Designing a minibinder against a Brevibacillus SCP2 domain

The target is an SCP2 domain-containing protein from Brevibacillus, possibly just one domain of it.

Target sequence: MTVQETMAALADKINANPAGLEGLRAVFHFQLKDSGLFQITFSENAVSVVEGGPDEAACILEMSDSNFIKLVRGELNPTMAFMMGKLKVKGDLGLSLKLQSILQKYQ

Starting design, 88 residues: SSEEIDRKLEEYLERFEIFLRALGKQPGLTLSQLRNRLRMAANELFKVLAREMRKAGKSEEEIAKAGRKVRKLAREVMKEIEEEARRQ

Modelled complex:
Amino acid sequence: MTVQETMAALADKINANPAGLEGLRAVFHFQLKDSGLFQITFSENAVSVVEGGPDEAACILEMSDSNFIKLVRGELNPTMAFMMGKLKVKGDLGLSLKLQSILQKYQ
Amino acid sequence: SSEEIDRKLEEYLERFEIFLRALGKQPGLTLSQLRNRLRMAANELFKVLAREMRKAGKSEEEIAKAGRKVRKLAREVMKEIEEEARRQ
């Protein structure tokens, strides 16, 4: 699957059953090596994905396209990816920890 | 390579400390819950390190020493968090 397909599928899963968000309200930027910048916005009971970064993000995640797909599929441990340098986090690292918890629910 | 994993060990410990300190700043955790999470994170990092070090040909003694460094760092960070909590 492509990055766009992976993001769309994730958003569809979350929006079909948003209880797993546990009220998260945050803006994330995903800087993907080949696919570029994407914004994911969590609004407590919904998620939206847009290309680019129209809003200010509290947390910026930088990774390869392949590692992003693995992360969403549960094939990459995000804590270990951070420690190994496969995942860079700028801004609120605590939000990245919350994101990891949420993604695990939708894998 | 053996030299490559030695350099990576230092990098992993640096990022691990950053991770632990960020975890300590998360709201809604008791000190007991935080201590457990730091311990769990240390155990997970050591599992990855041990696998990589064995693949690179490191001895079991070298691996055990790396494990002690990982756990010591987690305890030191937790001790600092606990001390700061007592000072308000």
């Amino acid at each position: 699957m492509t990055v766009q397909e992976t993001m769309a599928a994730l958003a569809d899963k979350i929006n079909a059953n948003p209880a797993g968000l546990e009220g998260l309200r945050a803006v994330f930027h995903f800087q993907l090596k080949d696919s570029g910048l994407f914004q994911i916005t969590f609004s407590e009971n919904a998620v939206s994905v847009v290309e680019g970064g129209p809003d200010e993000a509290a947390c910026i995640l930088e990774m390869s396209d392949s590692n992003f797909i693995k992360l969403v599929r549960g094939e990459l441990n995000p804590t270990m990816a951070f420690m190994m340098g496969k995942l860079k986090v700028k801004g609120d690292l605590g939000l990245s920890l919350k994101l990891q918890s949420i993604l695990q629910k939708y894998q | 390579s053996s030299e490559e994993i030695d350099r990576k060990l230092e990098e992993y410990l640096e990022r691990f400390e950053i991770f632990l300190r960020a975890l300590g700043k998360q709201p809604g955790l008791t000190l007991s819950q935080l201590r457990n999470r730091l311990r769990m994170a240390a155990n997970e990092l050591f599992k990855v390190l041990a696998r990589e070090m064995r693949k690179a040909g490191k001895s079991e003694e070298e691996i055990a020493k790396a494990g002690r460094k990982v756990r010591k760092l987690a305890r030191e960070v937790m001790k600092e968090i606990e001390e700061e909590a007592r000072r308000q």

All structures and outcomes here come from comparing computer predictions, and none is measured.

The binder lays two helices across a mostly hydrophobic, helical patch of the target. On binder helix 1, Y12, R15, F16 and F19 gather around target M83, with Y12 also reaching target M84 and F19 spreading over target T79, F82 and L97. Further along, binder A22 meets target L93, and the binder loop residue Q26 lies against target G94 and L97. From binder helix 2, E44, L45 and V48 cover target M80, and L45 also touches target M83. This design is the first running best.

1. R15D+F19Q+E44F alters both helices at once. R15 rests on target M83, F19 on target T79, F82, M83 and L97, and E44 on target M80. The predicted verdict on binding is that it worsens. The model no longer settles on a placement for the binder. A polar side chain in the middle of a greasy patch is a plausible cause, but the three changes cannot be separated here.

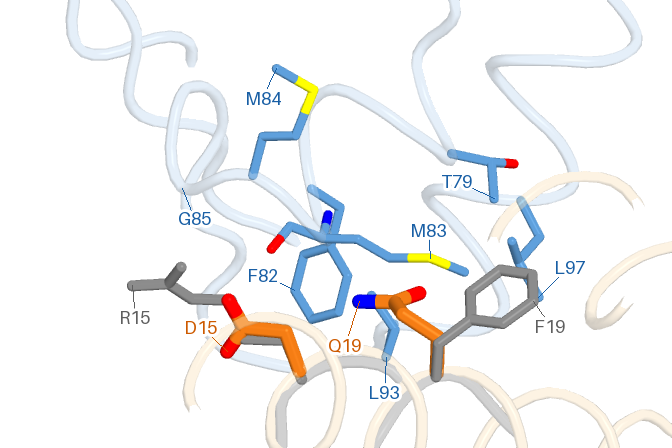
R15D+F19Q laid onto the earlier design's pose, with old side chains gray, new ones orange, and target residues including T79, F82, M83 and L97 blue. Here and below, any dashes link polar atoms that lie close in one sampled model; a bond that most other predictions lack is treated as absent in the text.

2. F16Q swaps a helix 1 ring that leans on target M83 for a polar amide. Judged against the running best, the computed effect is a reduction in binding. The docking becomes uncertain, probably because glutamine makes a poorer partner for methionine's nonpolar side chain.

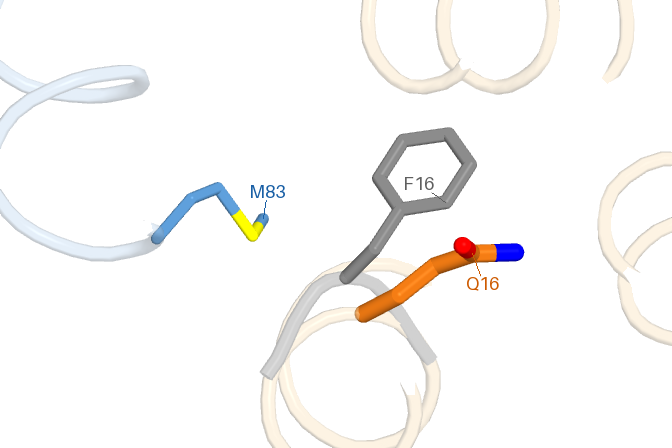
F16Q beside target M83.

3. A41I enlarges a helix 2 residue that has no consistent contact with the target. The model reports greatly improved binding, and this variant becomes the running best, so I41 is carried forward. The isoleucine reaches target T79 and M83. It likely fills space that alanine leaves open, enclosing the methionine more fully from the helix 2 side.

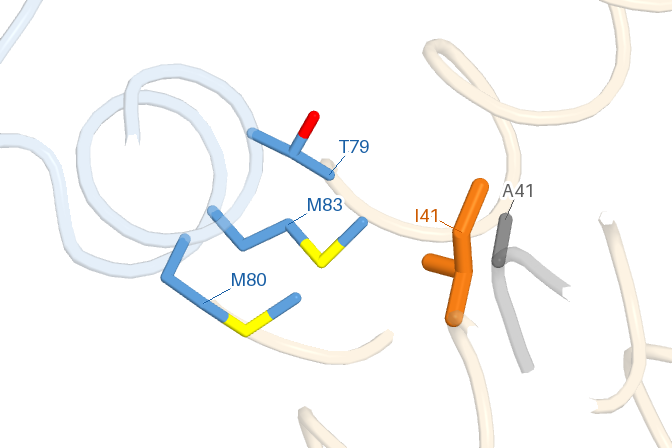
A41I with target T79, M80 and M83.

4. F19G removes the helix 1 side chain that spans target T79, F82, M83 and L97. The verdict is much weaker predicted binding. No reliable complex emerges. Glycine presumably leaves a hole at the center of the interface, and its flexible backbone may also loosen the helix.

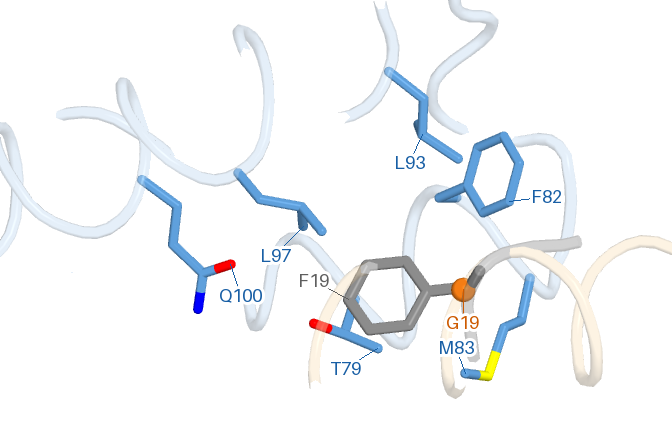
F19G facing target T79, F82, M83 and L97.

5. I18A trims a helix 1 residue that only grazes target F82 and L93. Against the running best, the modelled effect is neutral, and I18 stays. The alanine still brushes target L93, while binder L45 loses its contact with target M80. Neither that contact nor the bulk at position 18 seems to contribute much.

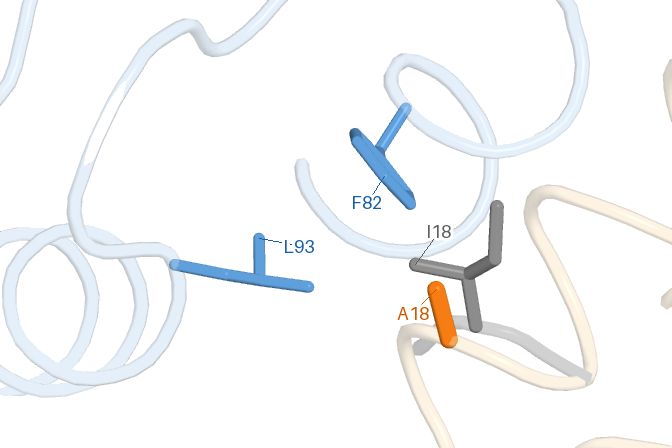
I18A near target F82 and L93.

6. F16V puts a smaller hydrophobic residue in place of the ring on target M83. The model predicts severely impaired binding. It cannot place the binder with any certainty. Taken with F16Q, this suggests that nonpolar character alone is insufficient, and that the position needs the reach or broad face of the ring.

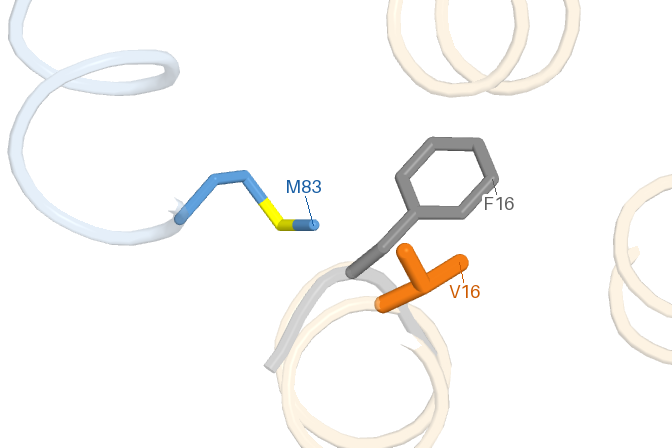
F16V next to target M83.

7. A22S adds a hydroxyl to the small helix 1 residue sitting against target L93. Predicted binding comes out far worse. The binder's position is no longer well defined. A hydroxyl pressed against leucine would give up water without gaining a hydrogen bond, which may be why so small a change costs so much.

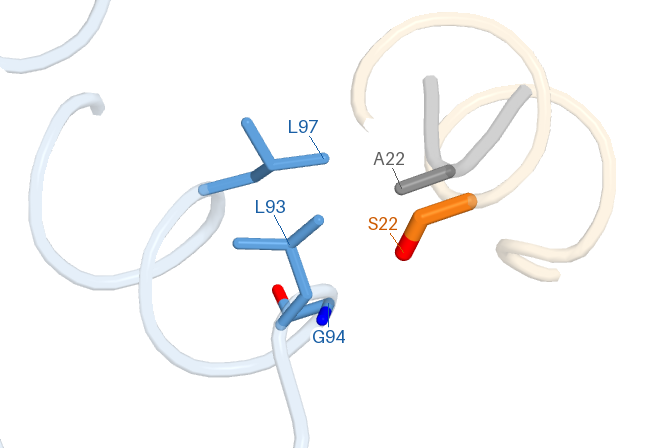
A22S with target L93, G94 and L97.

8. I41L moves the branch point of the helix 2 side chain touching target T79 and M83. Relative to the running best, the expected effect is reduced binding. Leucine keeps target T79 but loses M83. Binder R15 also drops a hydrogen bond it makes to the target M83 backbone in the running best, and binder L45 comes away from target M80. Since the two side chains are the same size, shape appears to be what matters.

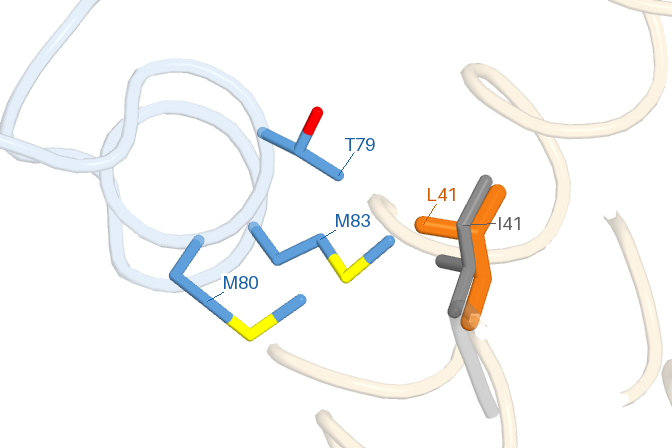
I41L alongside target T79, M80 and M83.

9. L45V shortens a helix 2 residue lying across target M80 and M83. The model returns much poorer binding. Valine touches the same two methionines, so the contacts do not explain the drop. Looser packing or valine's weaker preference for helices could be responsible.

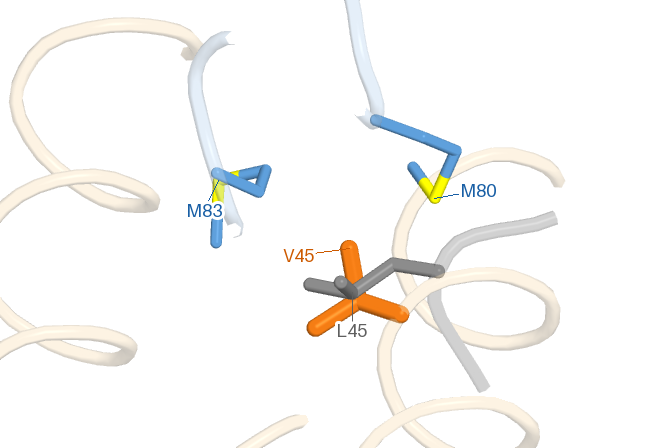
L45V opposite target M80 and M83.

10. R15E reverses a charge on helix 1, where the arginine now lies along target F82 and M83 and hydrogen bonds to the latter's backbone. The computed verdict is a large loss of binding. The model finds no dependable arrangement for the pair. Glutamate is shorter and cannot donate a hydrogen bond to a backbone carbonyl, so it probably fails at both of arginine's jobs.

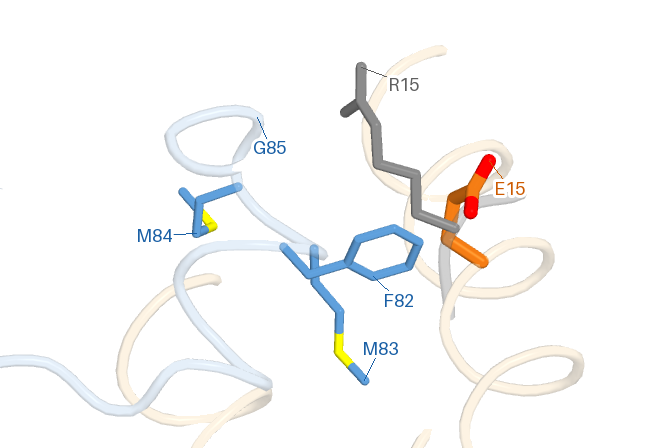
R15E with target F82, M83, M84 and G85.

11. Q26N takes one methylene out of the binder loop residue resting on target L97. Compared with the running best, predicted binding is reduced. Asparagine makes no lasting contact with the target. The amide is retained, so lost reach is the likely explanation.

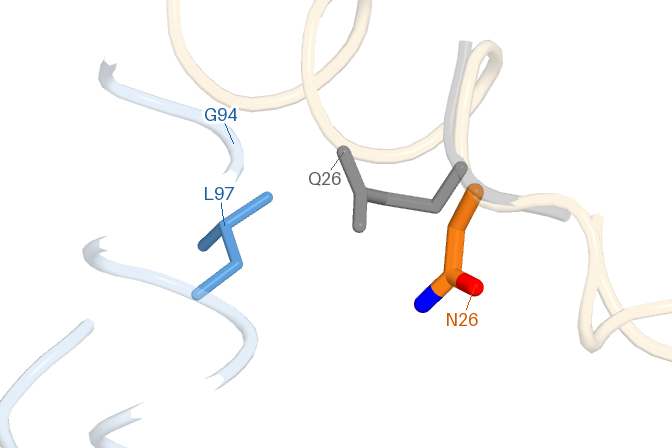
Q26N near target G94 and L97.

12. R15L puts a purely hydrophobic side chain where arginine contacts target F82 and M83 and bonds to the M83 backbone. The model's answer is sharply impaired binding. Leucine still touches both residues, but the hydrogen bond is gone, as is the contact between binder L45 and target M80. That second contact also disappears in I18A with little effect, which points to the hydrogen bond as the more important loss.

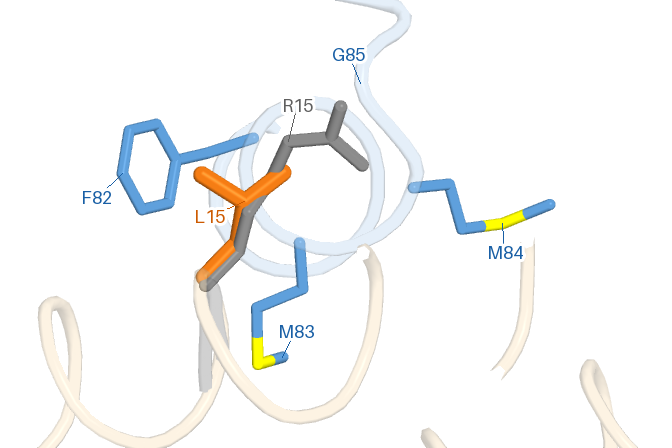
R15L beside target F82, M83, M84 and G85.

13. Y12L+L45I+E52D involves both helices. Y12 sits on target M84, L45 covers target M80 and M83, and E52 just skims target M84. The verdict on modelled binding is that it worsens. L12 and I45 keep the same partners, D52 falls out of contact, and binder R15 gains a hydrogen bond to the target F82 backbone. These contacts offer no clear cause. As with L45V, a beta-branched residue may suit position 45 poorly, but the other changes could equally be to blame.

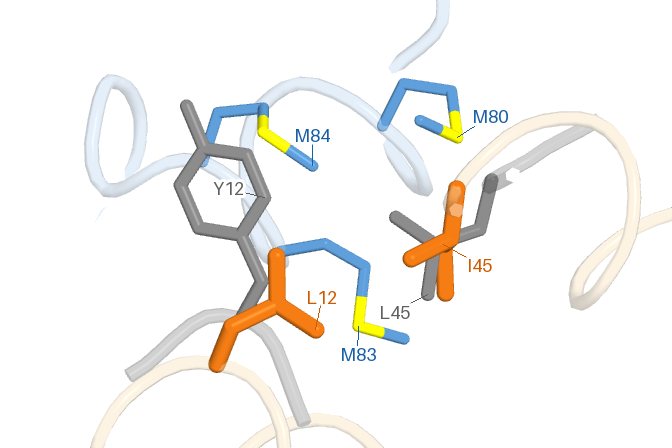
Y12L+L45I with target M80, M83 and M84.

14. L23N makes a helix 1 residue polar where it lightly touches target L97. Set against the running best, the predicted effect is a steep reduction in binding. The binding mode becomes unclear. So light a contact hardly accounts for this, and the leucine may also support the binder's own fold or shield the edge of the patch.

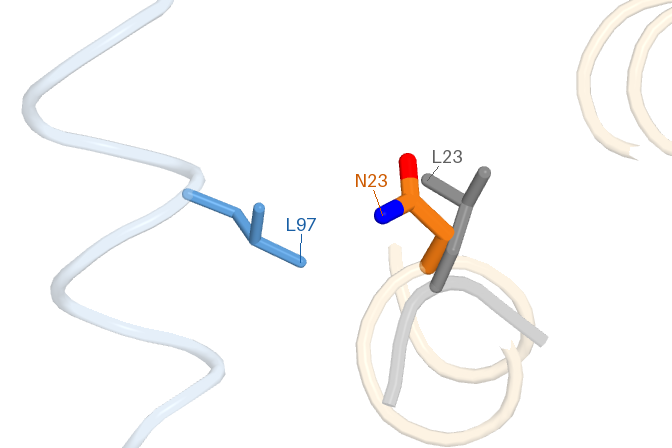
L23N next to target L97.

15. L23Y tries a large aromatic at the same position, on the fringe of target L97. The model indicates impaired binding, though less so than with asparagine. Tyrosine keeps a glancing contact with target L97. Its ring perhaps replaces some of leucine's nonpolar surface while fitting the space less well.

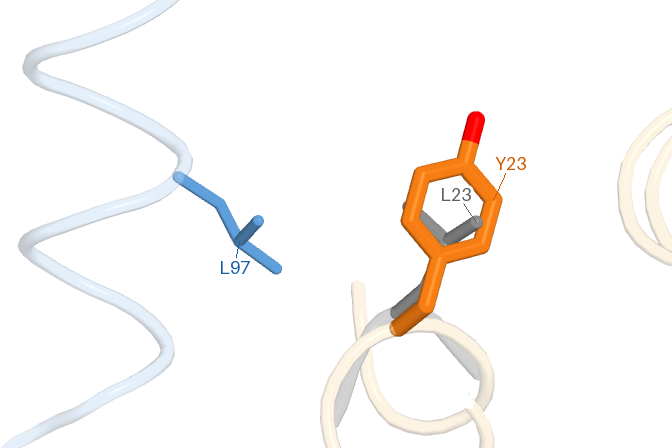
L23Y next to target L97.

16. I5M+F19L+E44D changes two residues on helix 1 and one on helix 2. I5 has no regular target contact, F19 spans target T79, F82, M83 and L97, and E44 leans on target M80. Predicted binding improves, and the variant becomes the running best with all three changes carried forward. M5 stays out of the interface, L19 holds target T79, F82 and M83 but lets go of L97, and D44 only brushes target N77 and M80. Leucine may let the helix seat more closely, or the shorter acid may crowd target M80 less, but no single change can be credited.

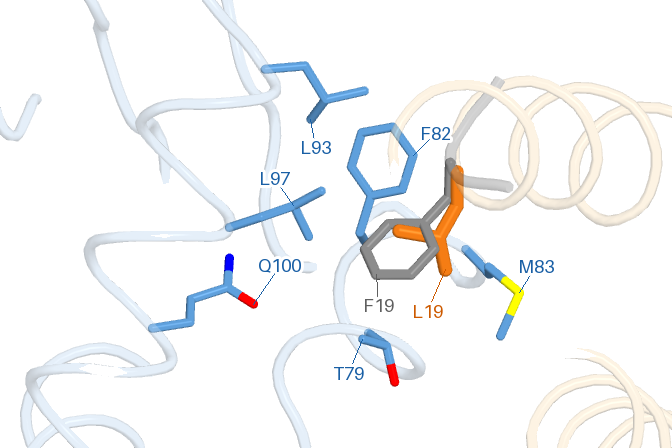
F19L facing target T79, F82, M83 and L97.

17. E11A+F16D+R37L again spans both helices. On helix 1, E11 makes no stable target contact and F16 presses on target M83, while R37 on helix 2 grazes target T79. Judged against the running best, computed binding falls heavily. The model gives no trustworthy placement. Given the other results at position 16, a charge beside target M83 is the main suspect, although this variant does not isolate it.

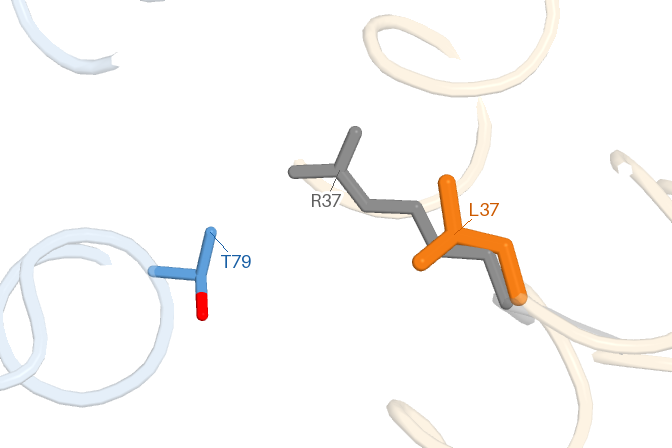
R37L near target T79, with the variant laid onto the earlier design's pose.

The best design overall is variant 16, which carries I5M+F19L+A41I+E44D relative to the start. It is predicted to bind far better than the starting design, and its interface is modelled with confidence.

Final sequence: SSEEMDRKLEEYLERFEILLRALGKQPGLTLSQLRNRLRMIANDLFKVLAREMRKAGKSEEEIAKAGRKVRKLAREVMKEIEEEARRQ

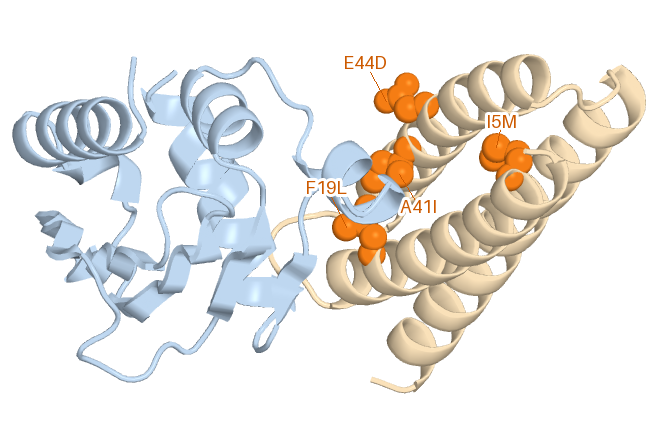
The whole final complex, with the target pale blue, the binder pale orange, and the side chains of I5M+F19L+A41I+E44D as orange spheres.

What the predictions favor for this target is a closely fitted hydrophobic pocket around its M83, formed by binder positions 15, 16, 19, 41 and 45. That means phenylalanine at 16, a substantial nonpolar residue such as leucine or phenylalanine at 19, isoleucine at 41 and leucine at 45. At 15 they favor arginine, which both packs against the target and hydrogen bonds to its backbone. Around this center, binder Y12 and V48 cover target M84, with V48 also on target M80. Toward target L93 and L97, the binder does best with a small alanine at 22, leucine at 23 and the length of glutamine at 26, while position 18 tolerates trimming.

The predictions argue against small or polar replacements at 16 and 19, polar groups at 22 and 23, and giving up the hydrogen bond donor at 15. They also warn against treating hydrophobic residues as interchangeable, since even I41L and L45V weaken modelled binding.